User: The target is lactoylglutathione lyase from Bacteroidota.

Target sequence: MKYLVCLCLASCLFFKNNQAFAQTAGSTSGGPTWLNHIALHVNDLKTTTSFYENFLQLKQIPEPFKDGLHTWFTVGEKAHLHLIQGKKRETSYDKGEHLCFSVASVEDFIARLNKANIKFENWAGKPQEYTLRTDGVKQVYFQDPDGHWIEVNDAKE

Starting binder sequence: NNAVEDREMRILIMLLMFLLDDPGNKKMKDVVEDYIKKVKSKKVKKKGKKLLKMIEAGKDKKAEKILKKLAKKLQ

This is the structural model for those sequences.
């Protein structure tokens, strides 16, 4: 039964499924670019993986290197966050360059920040406050273990 | 000098707070142990070992109280 259906699909696939599958997966048609991933160097992969997985609740996905130096998370339908173990360095990051994630409730997220002893501020740098954007979105800013800036907001889109 | 130790203490507190959310979590315990091994500050390493031992012994409320006190010092 399933073999017969597969054979029918295989004979139909010569024109349509192979073309659709190839054009979707490896098309060179010149369509628009899309965000594939953001990569971050991290000083301690296990620590920062725990931050993004346990605190930000991102979903870890398989990665191809399998060398203990990479962690991949899905952050969208086609987009990843890649953590890459690097040499320890001291780096001051500009707050204007940040990742942004959304949550259902900024107030609930603030409670989690405080429980984890993670400092946060509004855009202006005032501690323990959120920014109320002109469209009503609430925003907080904090840093990951390596000092990368993160915005968390309650935007629906 | 103090900036490195302060950063190491903040990370330790954060990881131990994650462990306190689920004290039986073996994966999280392994992360904490690995971090303690890598810490450069002897003070932070000693505090980490003691606090982890308290959590393993089921002294979660005592460990949390100490963690909150350490966090207050960093502010």
């Amino acid at each position: 039964m399933k073999y017969l259906v597969c054979l029918c699909l295989a004979s139909c696939l010569f024109f349509k499924n192979n073309q659709a599958f190839a054009q979707t997966a490896g098309s060179t048609s010149g369509g628009p670019t899309w965000l594939n991933h953001i990569a971050l160097h991290v000083n301690d992969l296990k620590t920062t993986t725990s931050f993004y997985e346990n605190f930000l609740q991102l979903k870890q996905i398989p990665e191809p290197f399998k060398d203990g130096l990479h962690t991949w998370f899905t952050v969208g339908e086609k987009a990843h966050l890649h953590l890459i173990q690097g040499k320890k360095r001291e780096t001051s990051y500009d707050k204007g360059e940040h990742l942004c994630f959304s949550v259902a409730s900024v107030e609930d997220f603030i409670a989690r920040l405080n429980k984890a002893n993670i400092k946060f501020e509004n855009w202006a740098g005032k501690p323990q406050e959120y920014t109320l954007r002109t469209d009503g979105v609430k925003q907080v800013y904090f840093q990951d273990p390596d000092g990368h800036w993160i915005e968390v907001n309650d935007a629906k889109e | 000098n103090n900036a490195v130790e302060d950063r190491e203490m903040r990370i330790l507190i954060m990881l131990l707070m994650f462990l306190l959310d689920d004290p039986g979590n073996k994966k999280m315990k392994d992360v904490v142990e690995d971090y303690i091994k890598k810490v450069k500050s002897k003070k932070v390493k000693k505090k980490g070992k003691k606090l982890l031992k308290m959590i393993e012994a089921g002294k979660d409320k005592k460990a949390e109280k100490i963690l909150k006190k350490l966090a207050k010092k960093l502010q």

All structures and binding outcomes here are computed, not measured.

Would substituting R to Y at binder position 7 make it hold the target more firmly?

Model: Yes, more firmly, by prediction. In the binder's first helix, R7 only grazes the target's E90 and P145. Y7 rests against R89 and hydrogen-bonds to the backbone of P145. These contacts may help, as may removing a positive charge near R89. This mutant becomes the running best.

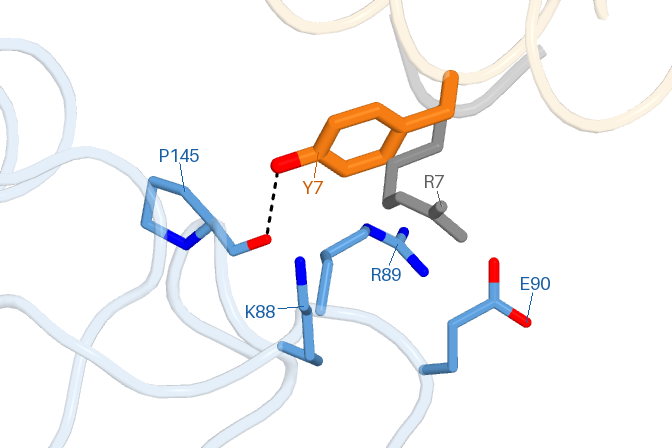
R to Y at position 7 near target K88, R89, E90 and P145, with the old side chain gray, the new one orange and target residues blue. Each close-up shows one of several predicted models, with close polar atoms joined by dashes; the text follows the consensus of the predictions, so the two can differ.

User: Following M to S at position 17, how does the binder compare with the running best?

Model: It is predicted to bind better. M17, also in the first helix, lies against target A116. S17 keeps that contact and hydrogen-bonds to the A116 backbone and to N117. The binder's M14 and F18 gain nonpolar contacts, though Y7 loses R89 and F18 loses N54. The gain may reflect this resettling more than serine itself. S17 is carried forward.

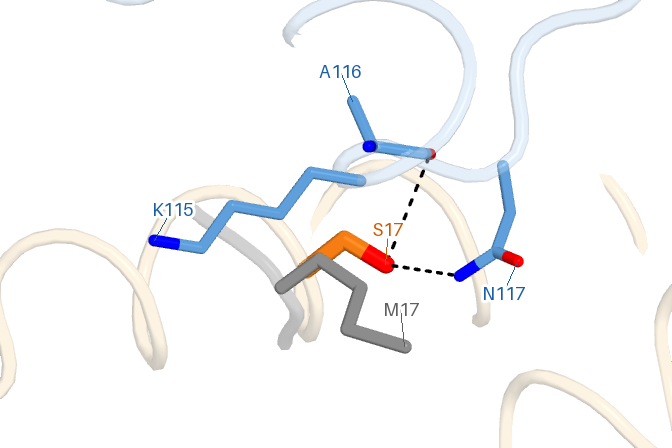
M to S at position 17, with target K115, A116 and N117.

User: Could D to T at position 60 weaken the interaction?

Model: Unlikely; predicted binding stays similar. Neither side chain at this fourth-helix position makes lasting contact with the target, so D60 stays.

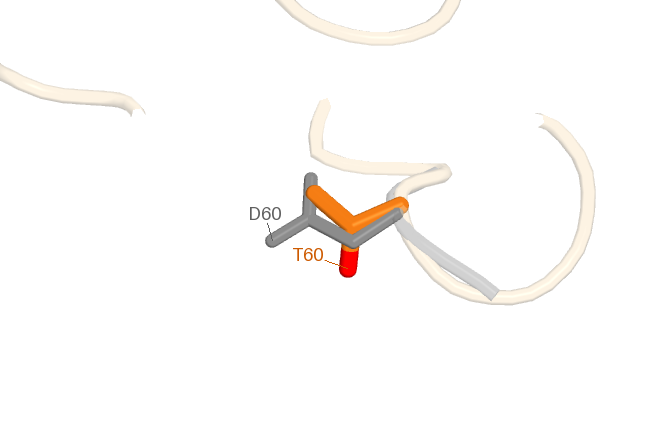
D to T at position 60, with no target residue near enough to draw.

User: How would you classify the effect of L to Q at position 15 with L to A at position 67?

Model: Predicted binding is greatly decreased. L15 in the first helix sits against target T47, while L67 in the fourth just brushes N117. The mutant cannot be placed reliably on the target, so its contacts are unknown. Losing nonpolar bulk could harm the interface or the fold, but neither substitution can be singled out. Both are dropped.

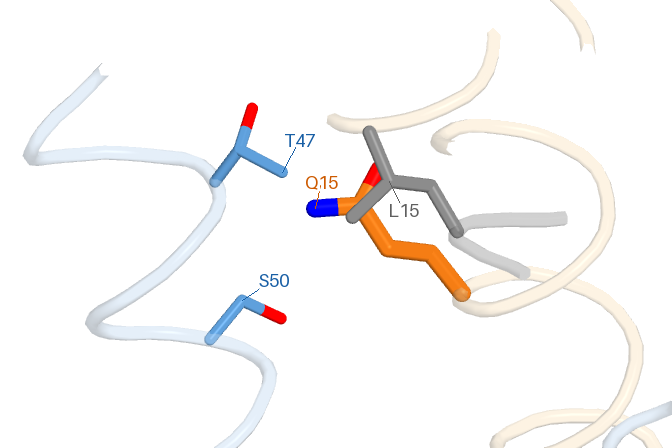
L to Q at position 15, with target T47 and S50.

User: With K to E at position 26, would you call the binder stronger or weaker?

Model: Neither; it is predicted to be comparable. This second-helix position has no persistent target contact with either charge, and K26 stays.

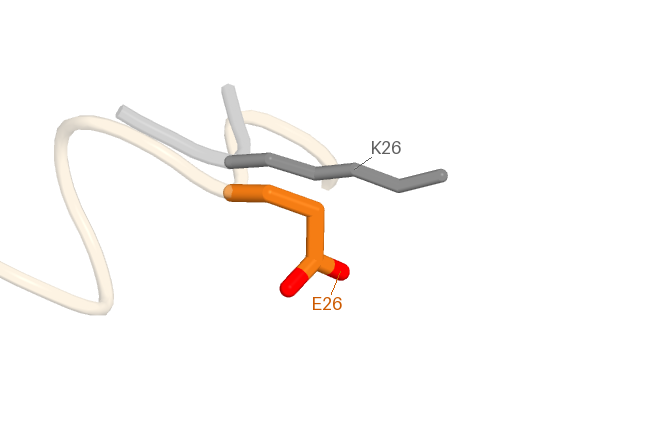
K to E at position 26, with no target residue within drawing range.

User: Would L to V at position 67 with Q to N at position 75 raise or lower binding?

Model: Neither; binding is expected to be unchanged. Before and after, position 67 only skims target N117, and the terminal position 75 skims K119. The binder's R10 gains a contact with K119, to no evident benefit. The running best stands.

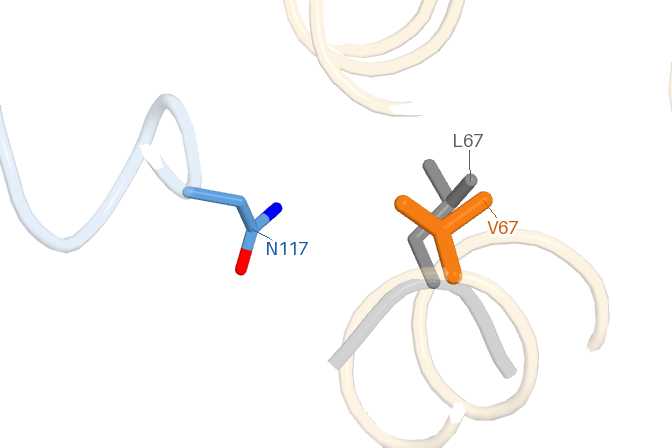
L to V at position 67, with target N117.

User: Would L to E at position 67 give a firmer hold?

Model: No, the modelled hold is about as firm as before. E67 turns a glancing contact with target N117 into a hydrogen bond, but the binder's S17 loses its own bond to N117. One may simply offset the other. L67 stays.

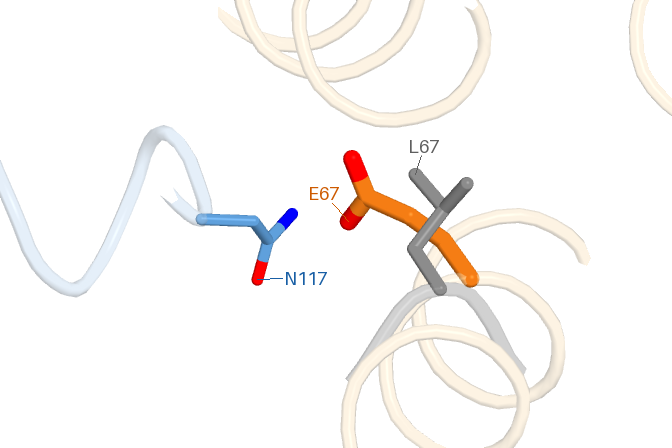
L to E at position 67, with target N117.

User: How does the mutant with D to E at position 34 and A to H at position 71 compare?

Model: It is predicted to bind comparably. In the second helix, E34 keeps the salt bridge to target K46 and avoids D34's closeness to the like-charged D44. In the fourth, H71 retains A71's contact with target N117, hydrogen-bonds to its backbone and reaches K119. The contacts look favorable and do not explain the flat result. Neither substitution is kept.

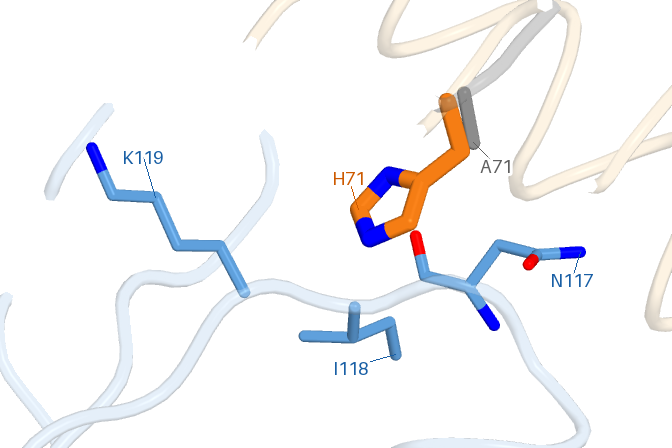
A to H at position 71, with target N117, I118 and K119.

User: Could I to Q at position 11 with L to Q at position 15 weaken the interaction?

Model: Yes, it is predicted to weaken it greatly. In the first helix, I11 and L15 lie against target P145 and T47 respectively. The glutamines keep those partners and hydrogen-bond to their backbones, and Q15 also bonds to S50. Plausibly these bonds cannot repay the cost of taking polar groups out of water. Both mutants containing Q15 fare badly, which casts suspicion on it, though it is never tested alone. The pair is discarded.

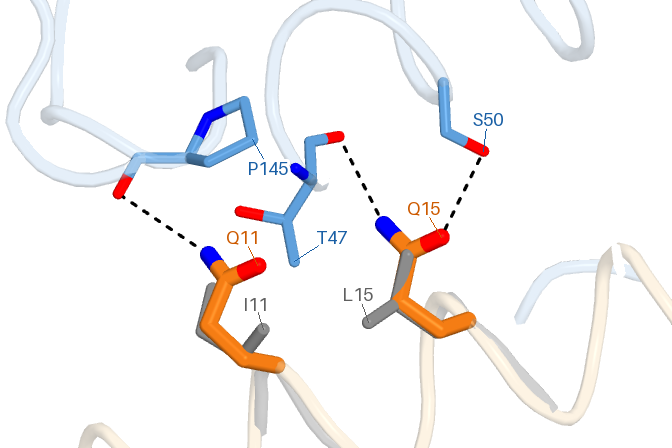
L to Q at position 15 and I to Q at position 11, with target T47, S50 and P145.

User: Is binding increased, decreased or unchanged by M to F at position 14?

Model: Sharply decreased, in the prediction. M14, in the first helix, nestles against target I118 and P145. F14 touches F51, F55 and I118 but loses P145, while the binder's F18 loses I118 and D34 loses its packing against K46. The rigid ring probably crowds a patch that flexible methionine fits. M14 stays.

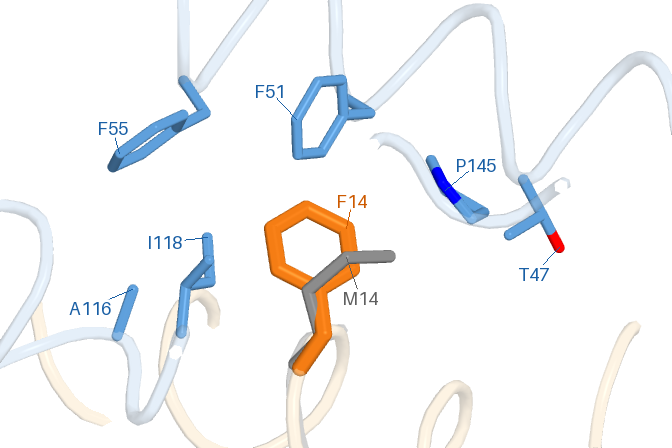
M to F at position 14, with target T47, F51, F55, A116, I118 and P145.

User: Do M to Q at position 28 and Q to N at position 75 make a stronger or weaker binder?

Model: Stronger, as modelled. M28 in the second helix leans on target S50, whereas Q28 hydrogen-bonds to both S50 and N54, suiting this polar stretch of helix. Position 75 still only grazes K119, and the binder's R10 and F18 pick up K119 and N54 respectively. N75 brought no gain alongside V67, so Q28 is the likelier cause, though it is not isolated. Both enter the running best.

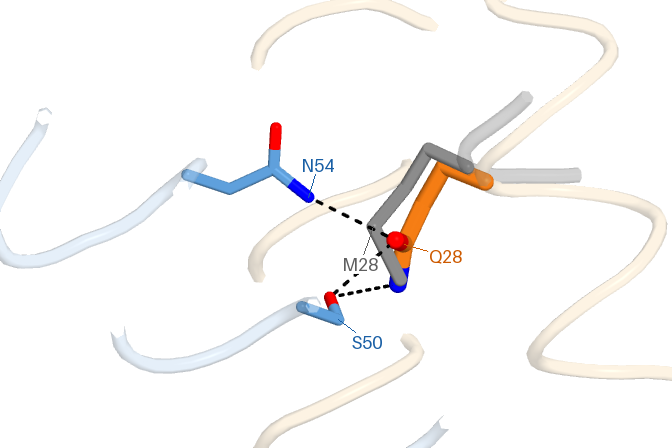
M to Q at position 28, with target S50 and N54.

User: Would E to D at position 64 raise or lower binding?

Model: Neither; predicted binding stays level. E64 in the fourth helix has only a marginal contact with target K115, and the shorter D64 loses it at no apparent cost. E64 remains.

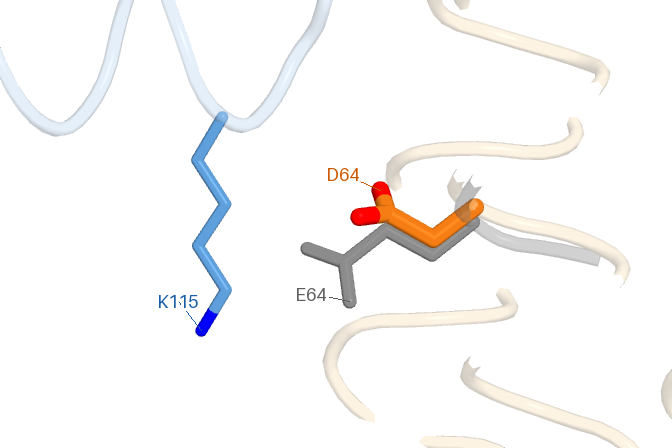
E to D at position 64, with target K115.

User: Would K to D at position 38 with L to F at position 67 tighten the hold?

Model: No, the predicted hold is less firm. K38 in the second helix forms a salt bridge with target D44, which the negatively charged D38 cannot make. F67, like leucine, merely brushes N117. The binder's S17 also loses both hydrogen bonds, and M14 loses P145. The broken salt bridge is a plausible cause, but F67 may contribute. Neither is kept.

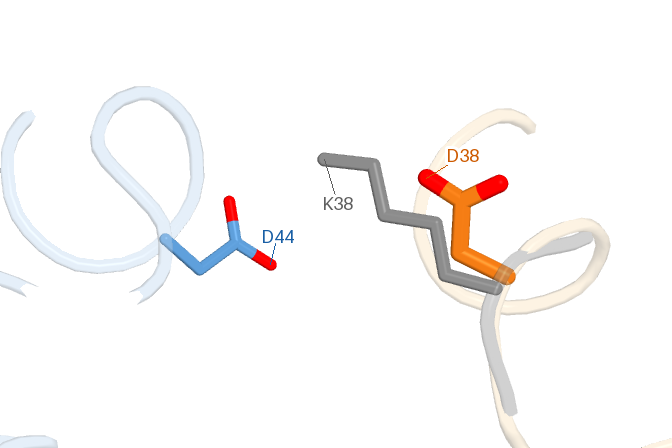
K to D at position 38, with target D44.

User: How does the binder compare after Y to D at position 7 and N to D at position 75?

Model: Its computed binding is comparable. D7 gives up tyrosine's contacts with target R89 and P145, and D75 stays at the fringe of K119. The earlier gain at position 7 may therefore owe more to removing arginine, although D75 could mask a loss. The running best is unchanged.

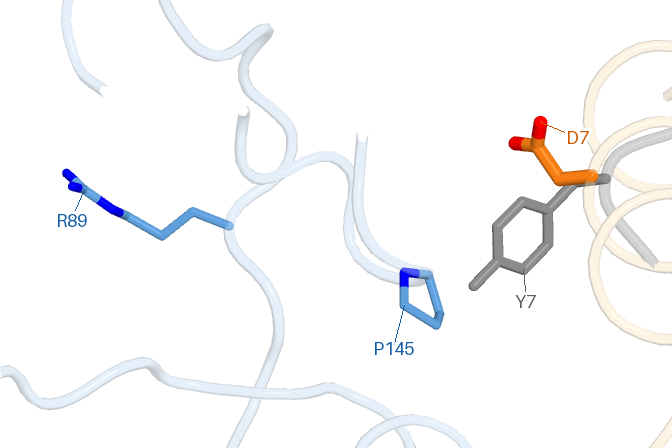
Y to D at position 7, with target R89 and P145.

User: Could S to M at position 17 weaken the interaction?

Model: Unlikely; it is expected to stay similar. M17 still touches target A116, but serine's hydrogen bonds vanish, along with some packing by the binder's I13, M14 and F18. The contacts do not explain why the earlier gain is not undone. Serine's advantage may depend on the rest of the binder. S17 stays.

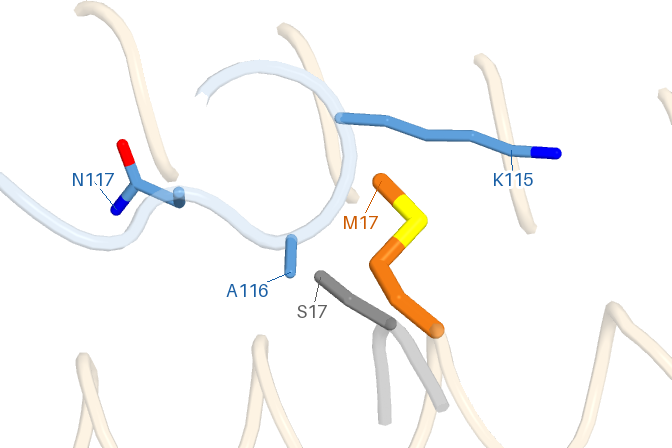
S to M at position 17, with target K115, A116 and N117.

User: How would you classify R to D at position 10?

Model: Predicted binding is unchanged. R10 in the first helix lies against the like-charged target K119. D10 removes that pairing and hydrogen-bonds to N117, while the binder's S17 trades its bonds to A116 and N117 for one to the K115 backbone. Gains and losses may cancel, and R10 stays.

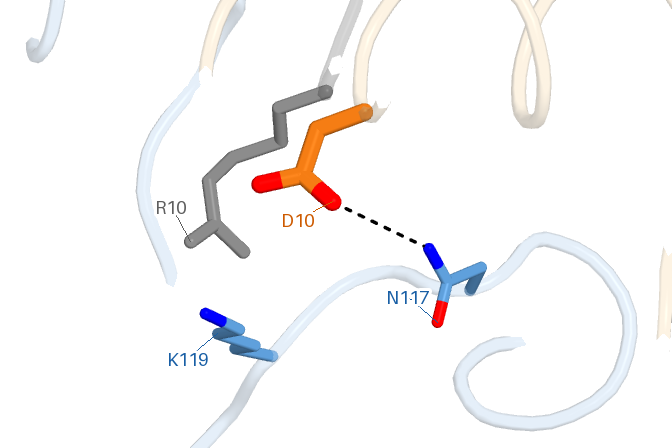
R to D at position 10, with target N117 and K119.

User: Which design is best overall, and what does this target want?

Model: The best carries R to Y at position 7, M to S at 17, M to Q at 28 and Q to N at 75. It is predicted to bind far better than the start, with a confidently modelled interface.

Final sequence: NNAVEDYEMRILIMLLSFLLDDPGNKKQKDVVEDYIKKVKSKKVKKKGKKLLKMIEAGKDKKAEKILKKLAKKLN

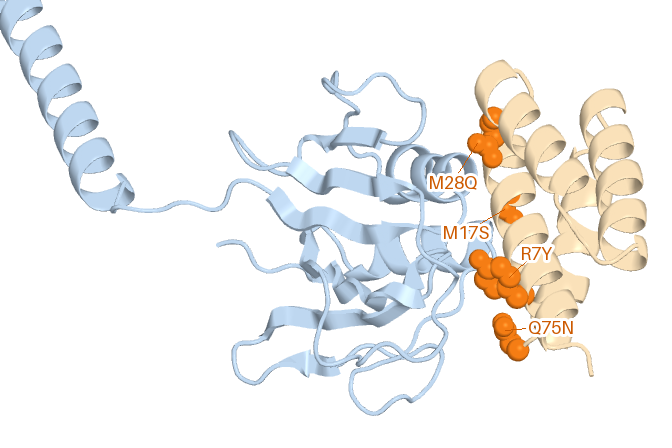
The final complex, with the target pale blue, the binder pale orange and side chains that differ from the start as orange spheres.

The predictions favor a nonpolar face on the binder's first helix: I11 against target P145, L15 against T47, flexible M14 against F51, I118 and P145, and F18 across F51, F55 and their neighbors. F18 is never varied, so its role rests on contacts alone.

Around that core, they favor polar partners, notably Q28 for target S50 and N54. Tyrosine is preferred to arginine at position 7, and serine helps at 17 in one setting, but neither appears essential. Binder D21, K27, D34 and K38 form salt bridges with target K115, E53, K46 and D44 respectively. Binder positions 10, 26, 60, 64 and 75 tolerate the substitutions tried.

The predictions argue against phenylalanine at 14 and, on evidence from paired substitutions, against glutamine at 15 and a negative charge at 38. Extra hydrogen bonds alone do not reliably improve predicted binding, particularly where they come at the expense of the nonpolar face.